The surface covered by this binder, on a glycopeptide from Agaricomycotina fungi, was a patch of β-strands bordered by loops. The strands presented small polar side chains and acidic groups, while one neighboring loop was rich in glycine and serine and another carried prolines and a histidine. Every effect on binding described here came from a computed interface score on modelled structures, not from an experiment.

Target sequence: MAYSRIFTALVASAIVFAGVNAESHTVTFVNNCGFGTPLLKANGQTLSTGGSVTFGGSLISAIAFLQTGSCGDNGEGCTLIETTLVNPTSPGSGSSTDISLIPPHSFSVTSGFGYFDGCDGAGADCTDANCPDAFHTSGQTGVQVACQSDNVNLAITFCD

The binder was a 63-residue miniprotein that met the target mainly with its β-sheet. The starting design was the first reference, and any variant that beat the reference replaced it.

Starting binder: MEYDGIEFYIFFFPVDKTVQFSFFYKDKVYFIRIDAKDINPDSNYEDWEKLMKKALEIAKKKA

Predicted structure:
Amino acid sequence: MAYSRIFTALVASAIVFAGVNAESHTVTFVNNCGFGTPLLKANGQTLSTGGSVTFGGSLISAIAFLQTGSCGDNGEGCTLIETTLVNPTSPGSGSSTDISLIPPHSFSVTSGFGYFDGCDGAGADCTDANCPDAFHTSGQTGVQVACQSDNVNLAITFCD
Amino acid sequence: MEYDGIEFYIFFFPVDKTVQFSFFYKDKVYFIRIDAKDINPDSNYEDWEKLMKKALEIAKKKA
Repeated sequence: MAYSRIFTALVASAIVFAGVNAESHTVTFVNNCGFGTPLLKANGQTLSTGGSVTFGGSLISAIAFLQTGSCGDNGEGCTLIETTLVNPTSPGSGSSTDISLIPPHSFSVTSGFGYFDGCDGAGADCTDANCPDAFHTSGQTGVQVACQSDNVNLAITFCD
Repeated sequence: MEYDGIEFYIFFFPVDKTVQFSFFYKDKVYFIRIDAKDINPDSNYEDWEKLMKKALEIAKKKA
């Protein structure tokens, strides 16, 4: 009865701790521009040059952009995707992704993102320098897109 | 990082010198982005406290 379910949940929790504590997030790119190199960077490290990448843990404070040859090393002068992919542990934690045009970033190519395997259909797209779904100043609200799903994945798109 | 009994999740964007705070206040999650031109990751707690206080005041006005 209840105690048997607790033992079963403890065994499932042990399996879950082995399987579900292996937090996982995949970032994938779709580059429809016909030029440029998608970049994913965090902590001063290039994590992808366009290939799909799977993290066996959280991805904290990462940036992505299409390197056109005119971007700075951290996307200066180009449209920036900012993402944190993390399993939520409390209210106010969890994944957050946005598009930023806050200087020194500026519009370069249509750039967007969407969550999948969780929060499906949540995302944003920025198609011009005045797009409403990007940060233009720090004071804006409703621009970032949160996701409270475990192990959520992210697709990043250019010129979609 | 904690201020006024609230856990703040902090994301610093060094290129544009802004900070995003994520926190729970009065049954809602808030995402508040603020200018942080005078702060860096190595700044002491008192400097971060000023920004968390500002983020919380913004959330209180929206509550």

The first variant combined F11H and F13N in strand 2 with D16Y in the following loop. F11 had rested on target T84 and F13 on target E82, while D16 lay against target I102, near the like charge of E82. The variant underperformed severely in silico, and no reliable bound arrangement emerged. Replacing neighboring phenylalanines with polar groups probably removed useful packing, although the swaps could not be judged separately.

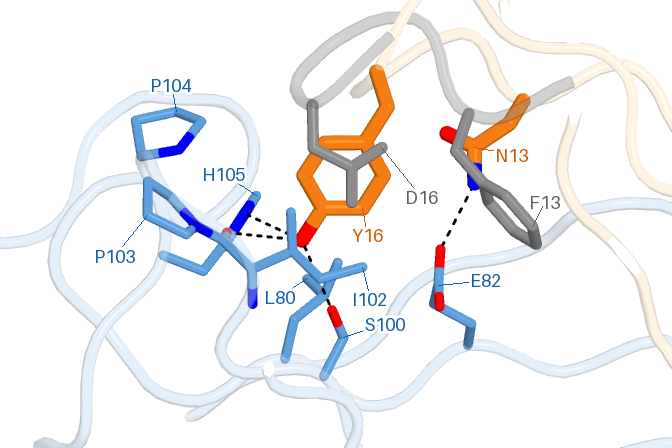
Binder swaps D16Y and F13N near target E82, I102 and H105, with old side chains in gray, new ones in orange and target residues in blue. Here and below, any dashes link polar atoms that lie close in one sampled model; the discussion ignores those that don't recur across predictions.

Q20L changed a strand 3 glutamine that only grazed target S96, F135 and Q144. Predicted affinity increased sharply, and the variant became the reference. L20 packed against target Q144, and binder F31 gained contact with target S96. Leucine probably suited this spot because it could cover the methylene groups of Q144 without burying an amide of its own.

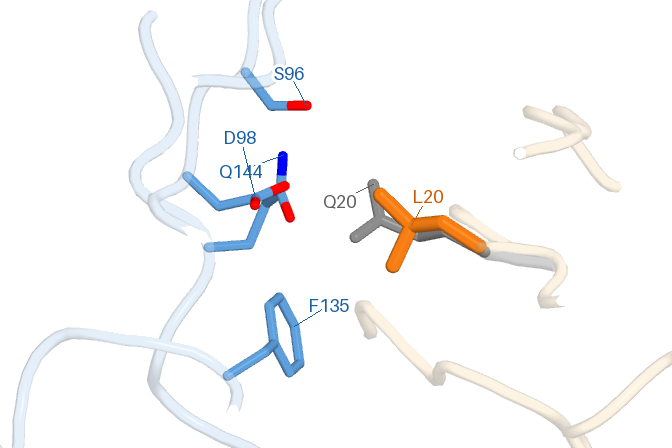
Binder swap Q20L beside target S96, F135 and Q144.

The next variant carried E7P, Y9G and F11Q in strand 2, plus W48F in the helix. Y9 had hydrogen-bonded to target S90 and covered G92 and S93, F11 had touched target I60 and T84, and neither E7 nor W48 had a lasting contact. The result was far inferior by the score. Q11 formed a hydrogen bond to target T84, but G9 had no steady partner. Lost aromatic packing was a plausible cause, as was a strand weakened by proline and glycine.

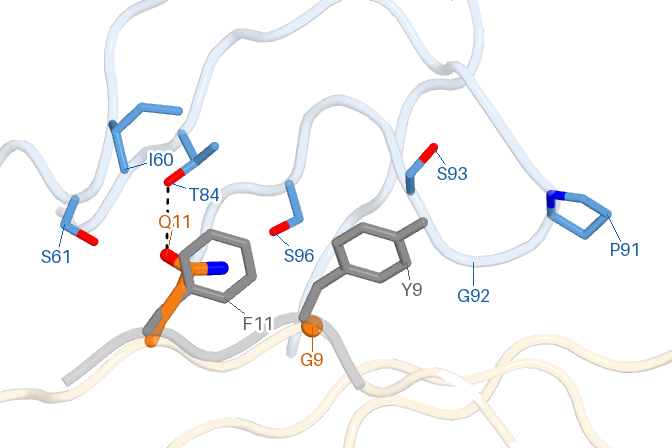
Binder swaps F11Q and Y9G with target I60, T84, G92 and S93.

Y9S came with F23N in strand 3 and I32L in strand 4. Whereas Y9 engaged target S90, G92 and S93, F23 merely brushed target G92 and I32 target T141. The calculation strongly disfavored the combination and could not place the binder with confidence. Serine may have been too small to cover the loop, and the other swaps may have disturbed the binder's own fold.

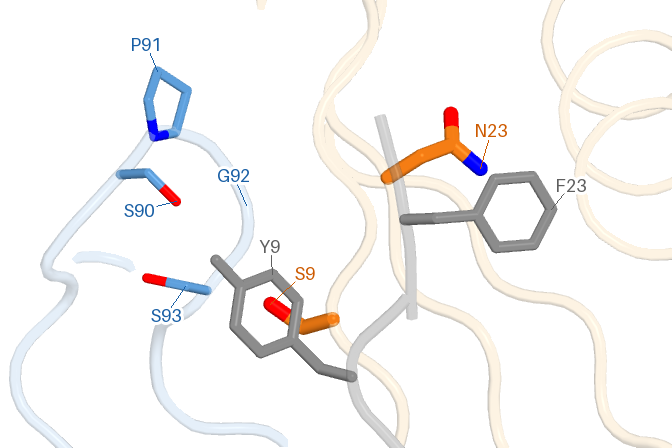
Binder swaps Y9S and F23N along the target loop from S90 to S93.

F13Y and V15S altered the ring lying on target E82 and a loop valine touching target N74, E76 and P104. A large decrease in predicted affinity followed. Y13 packed on target S61 and E82, S15 hydrogen-bonded to target H105, and binder R33 lost contact with target I102. The new bond apparently did not repay the lost valine packing, though the tyrosine hydroxyl could also have been costly beside a carboxylate.

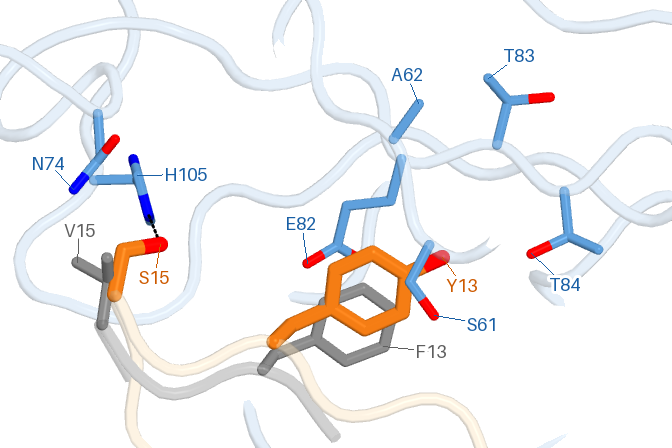
Binder swaps F13Y and V15S among target S61, N74, E82 and H105.

V15T replaced the same valine, this time alongside F12L, at a strand 2 position that scarcely reached target S61. This pair outperformed the reference in silico and was carried forward. T15 packed on target E76, P104 and H105 and hydrogen-bonded to the histidine. Binder P14 gained target I63 and N74, while L20 lost target Q144. Threonine offers a hydroxyl, as serine does, but keeps valine's branched shape, which may have been the advantage. A contribution from F12L remained possible.

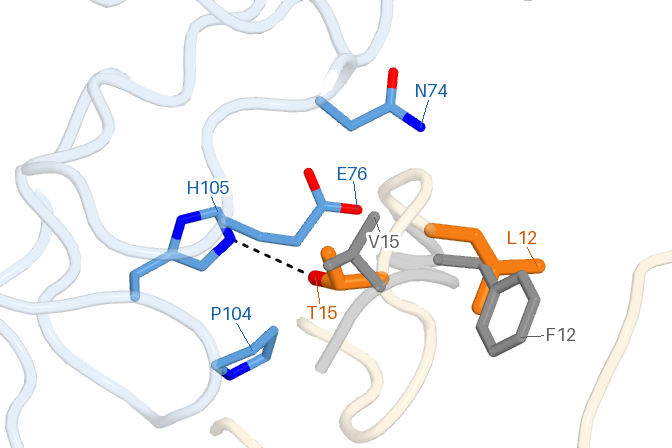
Binder swaps V15T and F12L, shown with target N74, E76, P104 and H105.

P14F, made alone, replaced the loop proline that now sat on target I63 and N74. By the score, it was markedly inferior. F14 found no stable contact, and binder F11, F13 and T15 lost target I60, S61 and E76, respectively, although V29 gained target P91. Proline restricts the backbone, so it had probably helped hold its neighbors in position.

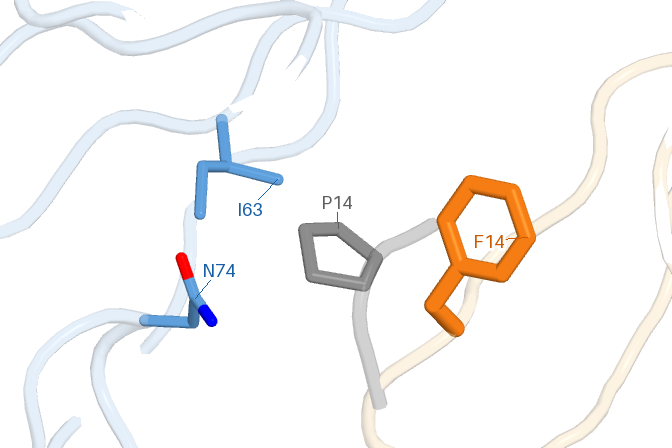
Binder swap P14F next to target I63 and N74.

F11S removed the ring on target I60 and T84, while V29I enlarged a strand 4 valine on target G92. Predicted affinity decreased. I29 kept the same partner, but S11 hardly reached target S61 and T84, and binder P14 and T15 lost packing even as L20 regained target Q144. The shortened side chain at position 11 seemed the likelier cause.

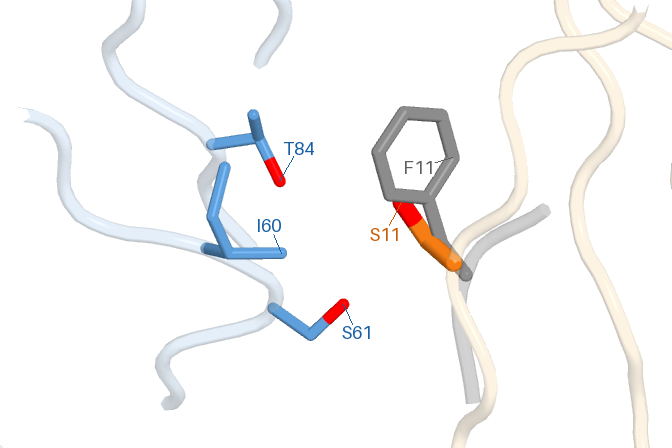
Binder swap F11S opposite target I60, S61 and T84.

S22Q and F23S in strand 3 were combined with V29Q. All concerned target G92: S22 had hydrogen-bonded to its backbone, F23 had skimmed it, and V29 had packed against it. The calculation favored this variant, making it the reference. Q22 bonded to the target backbone at S93 and G94, and Q29 at P91 and S93. S23 stayed marginal, and binder Y9 and R33 lost hydrogen bonds to target S90 and G139, respectively. Glycine-rich loops leave their backbone accessible, which probably suited the long reach of glutamine's amide.

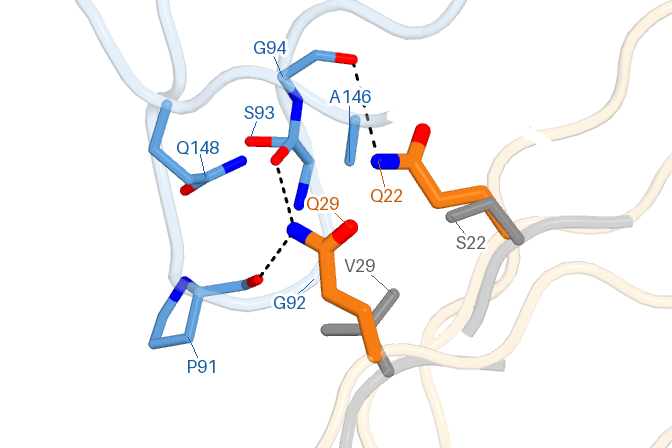
Binder swaps S22Q and V29Q at target P91, G92, S93 and G94.

Another variant brought together P14H, Q22S, F24M and F31H. P14 had touched target I63 and N74, Q22 and F24 the target loop from P91 to G94, and F31, in strand 4, target S96, Q144 and A146. It underperformed by a wide margin in silico and yielded no trustworthy pose. Several parts of the interface were probably weakened together, so no single swap could be blamed.

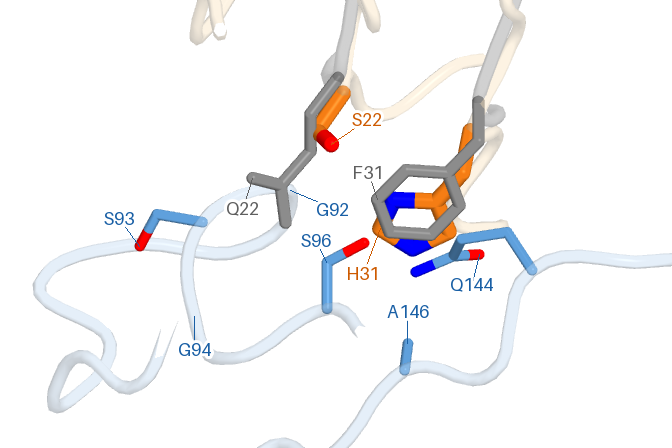
Binder swaps F31H and Q22S with target G92, S96, Q144 and A146.

F13R and Q22T replaced the ring on target S61 and E82 and the glutamine bonded to target S93 and G94. Predicted affinity decreased steeply, and the binder's placement became uncertain. Arginine could in principle pair with E82, but any such attraction apparently failed to offset losing the ring and shortening residue 22.

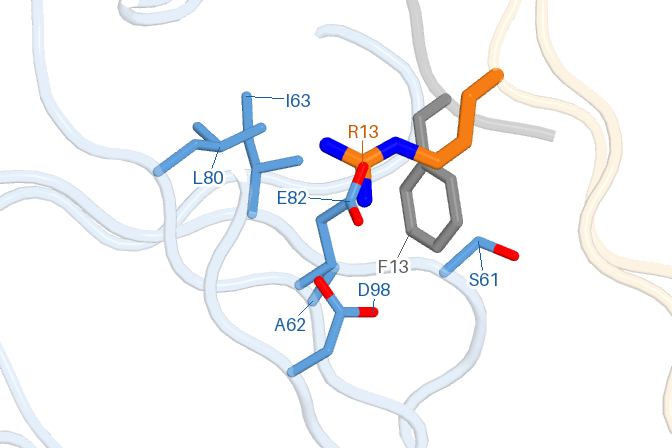
Binder swap F13R, laid onto the earlier design's pose, near target S61, E82 and D98.

Q22S was then made alone, changing the side chain that lay over target G92 and S93 and bonded to the backbone of S93 and G94. It was heavily disfavored by the calculation. S22 bonded to the backbone of target G92 instead, binder Q29 traded its bond to target P91 for one to G92, and Y9 recovered target S90. This comparison isolated the value of Q22, whose length probably let it pack and hydrogen-bond at once.

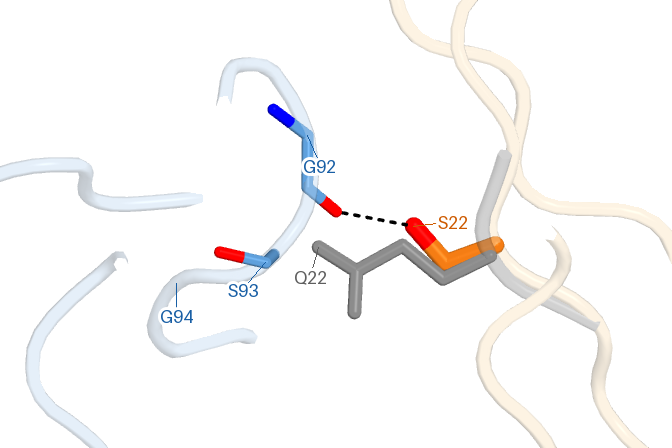
Binder swap Q22S against target G92, S93 and G94.

Y9R replaced the tyrosine covering target G92 and S93, and D35P a strand 4 aspartate hydrogen-bonded to target S138. The pair proved greatly inferior by the score, with no dependable model of the complex. Proline could not supply aspartate's side-chain bond and may have distorted the strand, while flexible arginine may have covered the loop poorly.

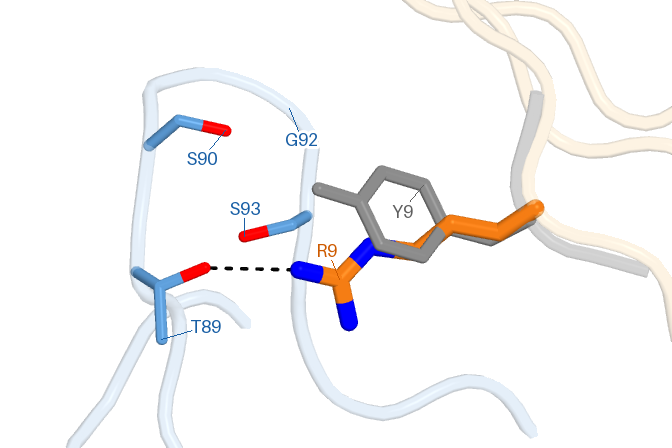
Binder swap Y9R beside target T89, S90, G92 and S93.

P14D and Q29H changed the proline on target I63 and N74 and the glutamine bonded to target P91 and S93. In silico, the variant underperformed badly. H29 kept the bond to P91 and packed on target G92 and Q148, but D14 made no lasting contact. Binder F13 and T15 lost packing, and Q22 lost its bond to target S93. The resemblance to P14F suggested that removing proline was again costly.

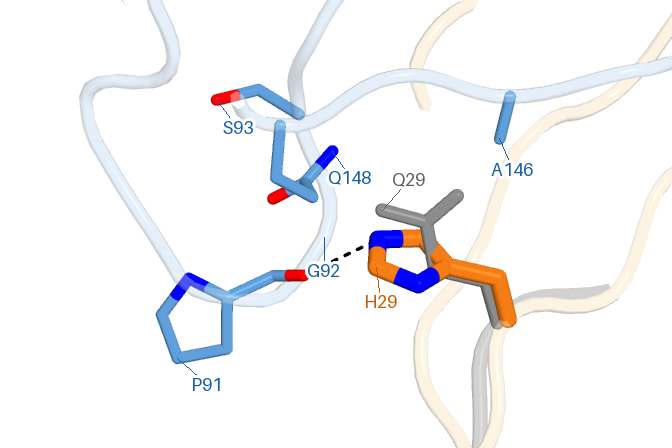
Binder swap Q29H with target P91, G92, S93 and Q148.

F11M, S23F, Q29V and K62M were made together. F11 had rested on target I60 and T84, S23 had grazed target G92, Q29 had bonded to target P91 and S93, and the helix residue K62 had touched target T141. Predicted affinity increased, and all these swaps entered the reference. M11 packed on target T84 and M62 on target T141, while the restored F23 and V29 made only glancing contact. Binder Y9 regained target S90, L20 regained target Q144, and Q22 bonded to target G92, although P14 lost its packing and T15 its hydrogen bond. Flexible, nonpolar methionines may have let the sheet settle differently, but the contacts did not single out a cause.

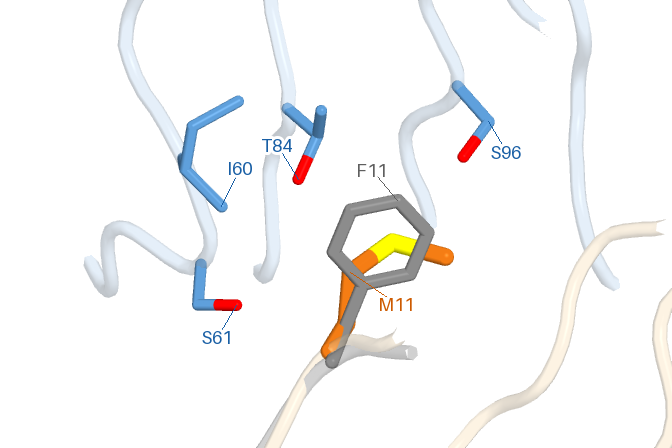
Binder swap F11M among target I60, S61, T84 and S96.

F13N, Q22N and F31D spanned strands 2 to 4. F13 had covered target S61, I63 and E82, Q22 had bonded to target G92 and G94, and F31 had covered target S96, Q144 and A146. The calculation disfavored this set sharply and found no convincing bound position. Small polar residues probably could not fill the space left by the rings, and asparagine may have lacked glutamine's reach.

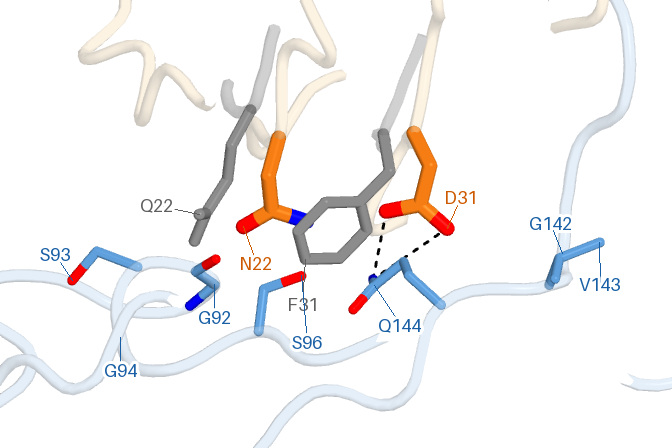
Binder swaps F31D and Q22N near target G92, G94, S96 and Q144.

D16F replaced the loop aspartate that touched target I102 and sat near the negative charge of target E82. The variant was much inferior by the score. F16 packed on a different patch, target I63, N74, L80 and H105, and binder T15 lost target E76 and P104. The bulky ring probably rearranged the loop at a cost exceeding any relief from charge repulsion.

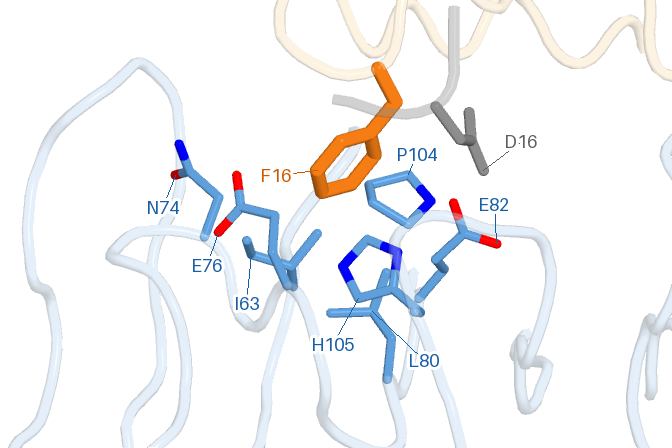
Binder swap D16F with target I63, N74, L80, E82 and H105.

L20Q returned the leucine on target Q144 to glutamine. Predicted affinity decreased. Q20 both touched and hydrogen-bonded to Q144, and binder T15 recovered its bond to target H105, but M11, F13 and T15 lost packing on target T84, S61 and P104, respectively. In agreement with Q20L, nonpolar packing here seemed worth more than a hydrogen bond formed in competition with water.

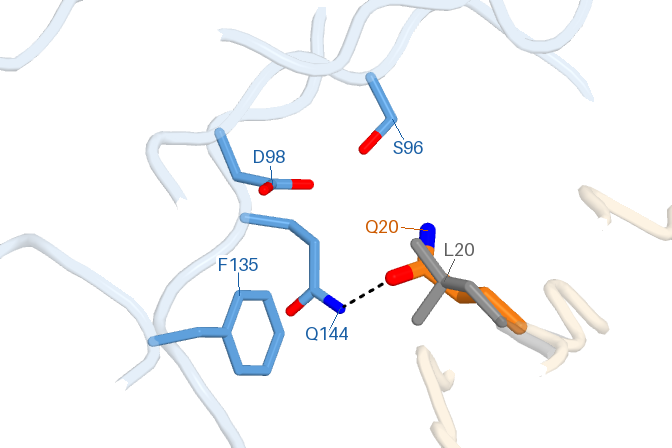
Binder swap L20Q beside target S96, D98, F135 and Q144.

The best design overall was therefore the reference set by F11M, S23F, Q29V and K62M. It differed from the start by F11M, F12L, V15T, Q20L, S22Q and K62M, was far superior to it by the score, and had a confidently predicted interface.

Final binder: MEYDGIEFYIMLFPTDKTVLFQFFYKDKVYFIRIDAKDINPDSNYEDWEKLMKKALEIAKKMA

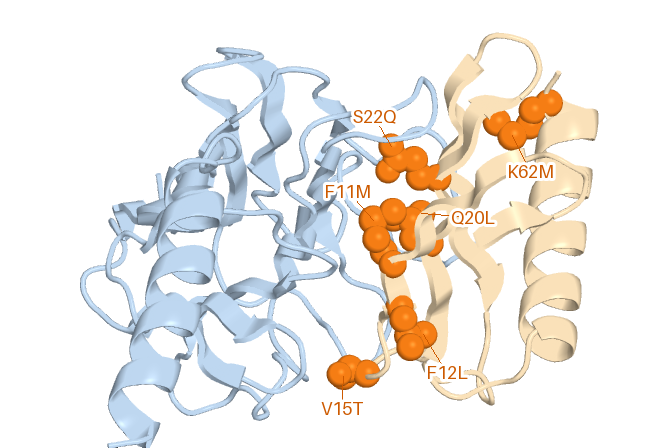
The whole final complex, with the target in pale blue, the binder in pale orange and side chains that differ from the start as orange spheres.

Against this target, the predictions favored a sheet of packing side chains with a few well-placed polar groups. The clearest preferences, each isolated by a single swap, were leucine at binder position 20 against target Q144 and glutamine at 22 reaching the backbone of the target's glycine-rich loop. Combined swaps pointed less directly to tyrosine at 9, phenylalanine at 13 and 31, a sizeable nonpolar residue at 11, and threonine at 15. In the final model, binder F24 also covered target P91, M62 touched target T141, and D35 bonded to target S138. Binder R33, which was never varied, formed a salt bridge with target E82.

The predictions also favored keeping proline at binder position 14 and aspartate at 16 over placing aromatic rings in that loop. They disfavored variants that shortened residue 22 or exchanged the contacting rings for small polar or charged side chains, even when a new hydrogen bond appeared in return.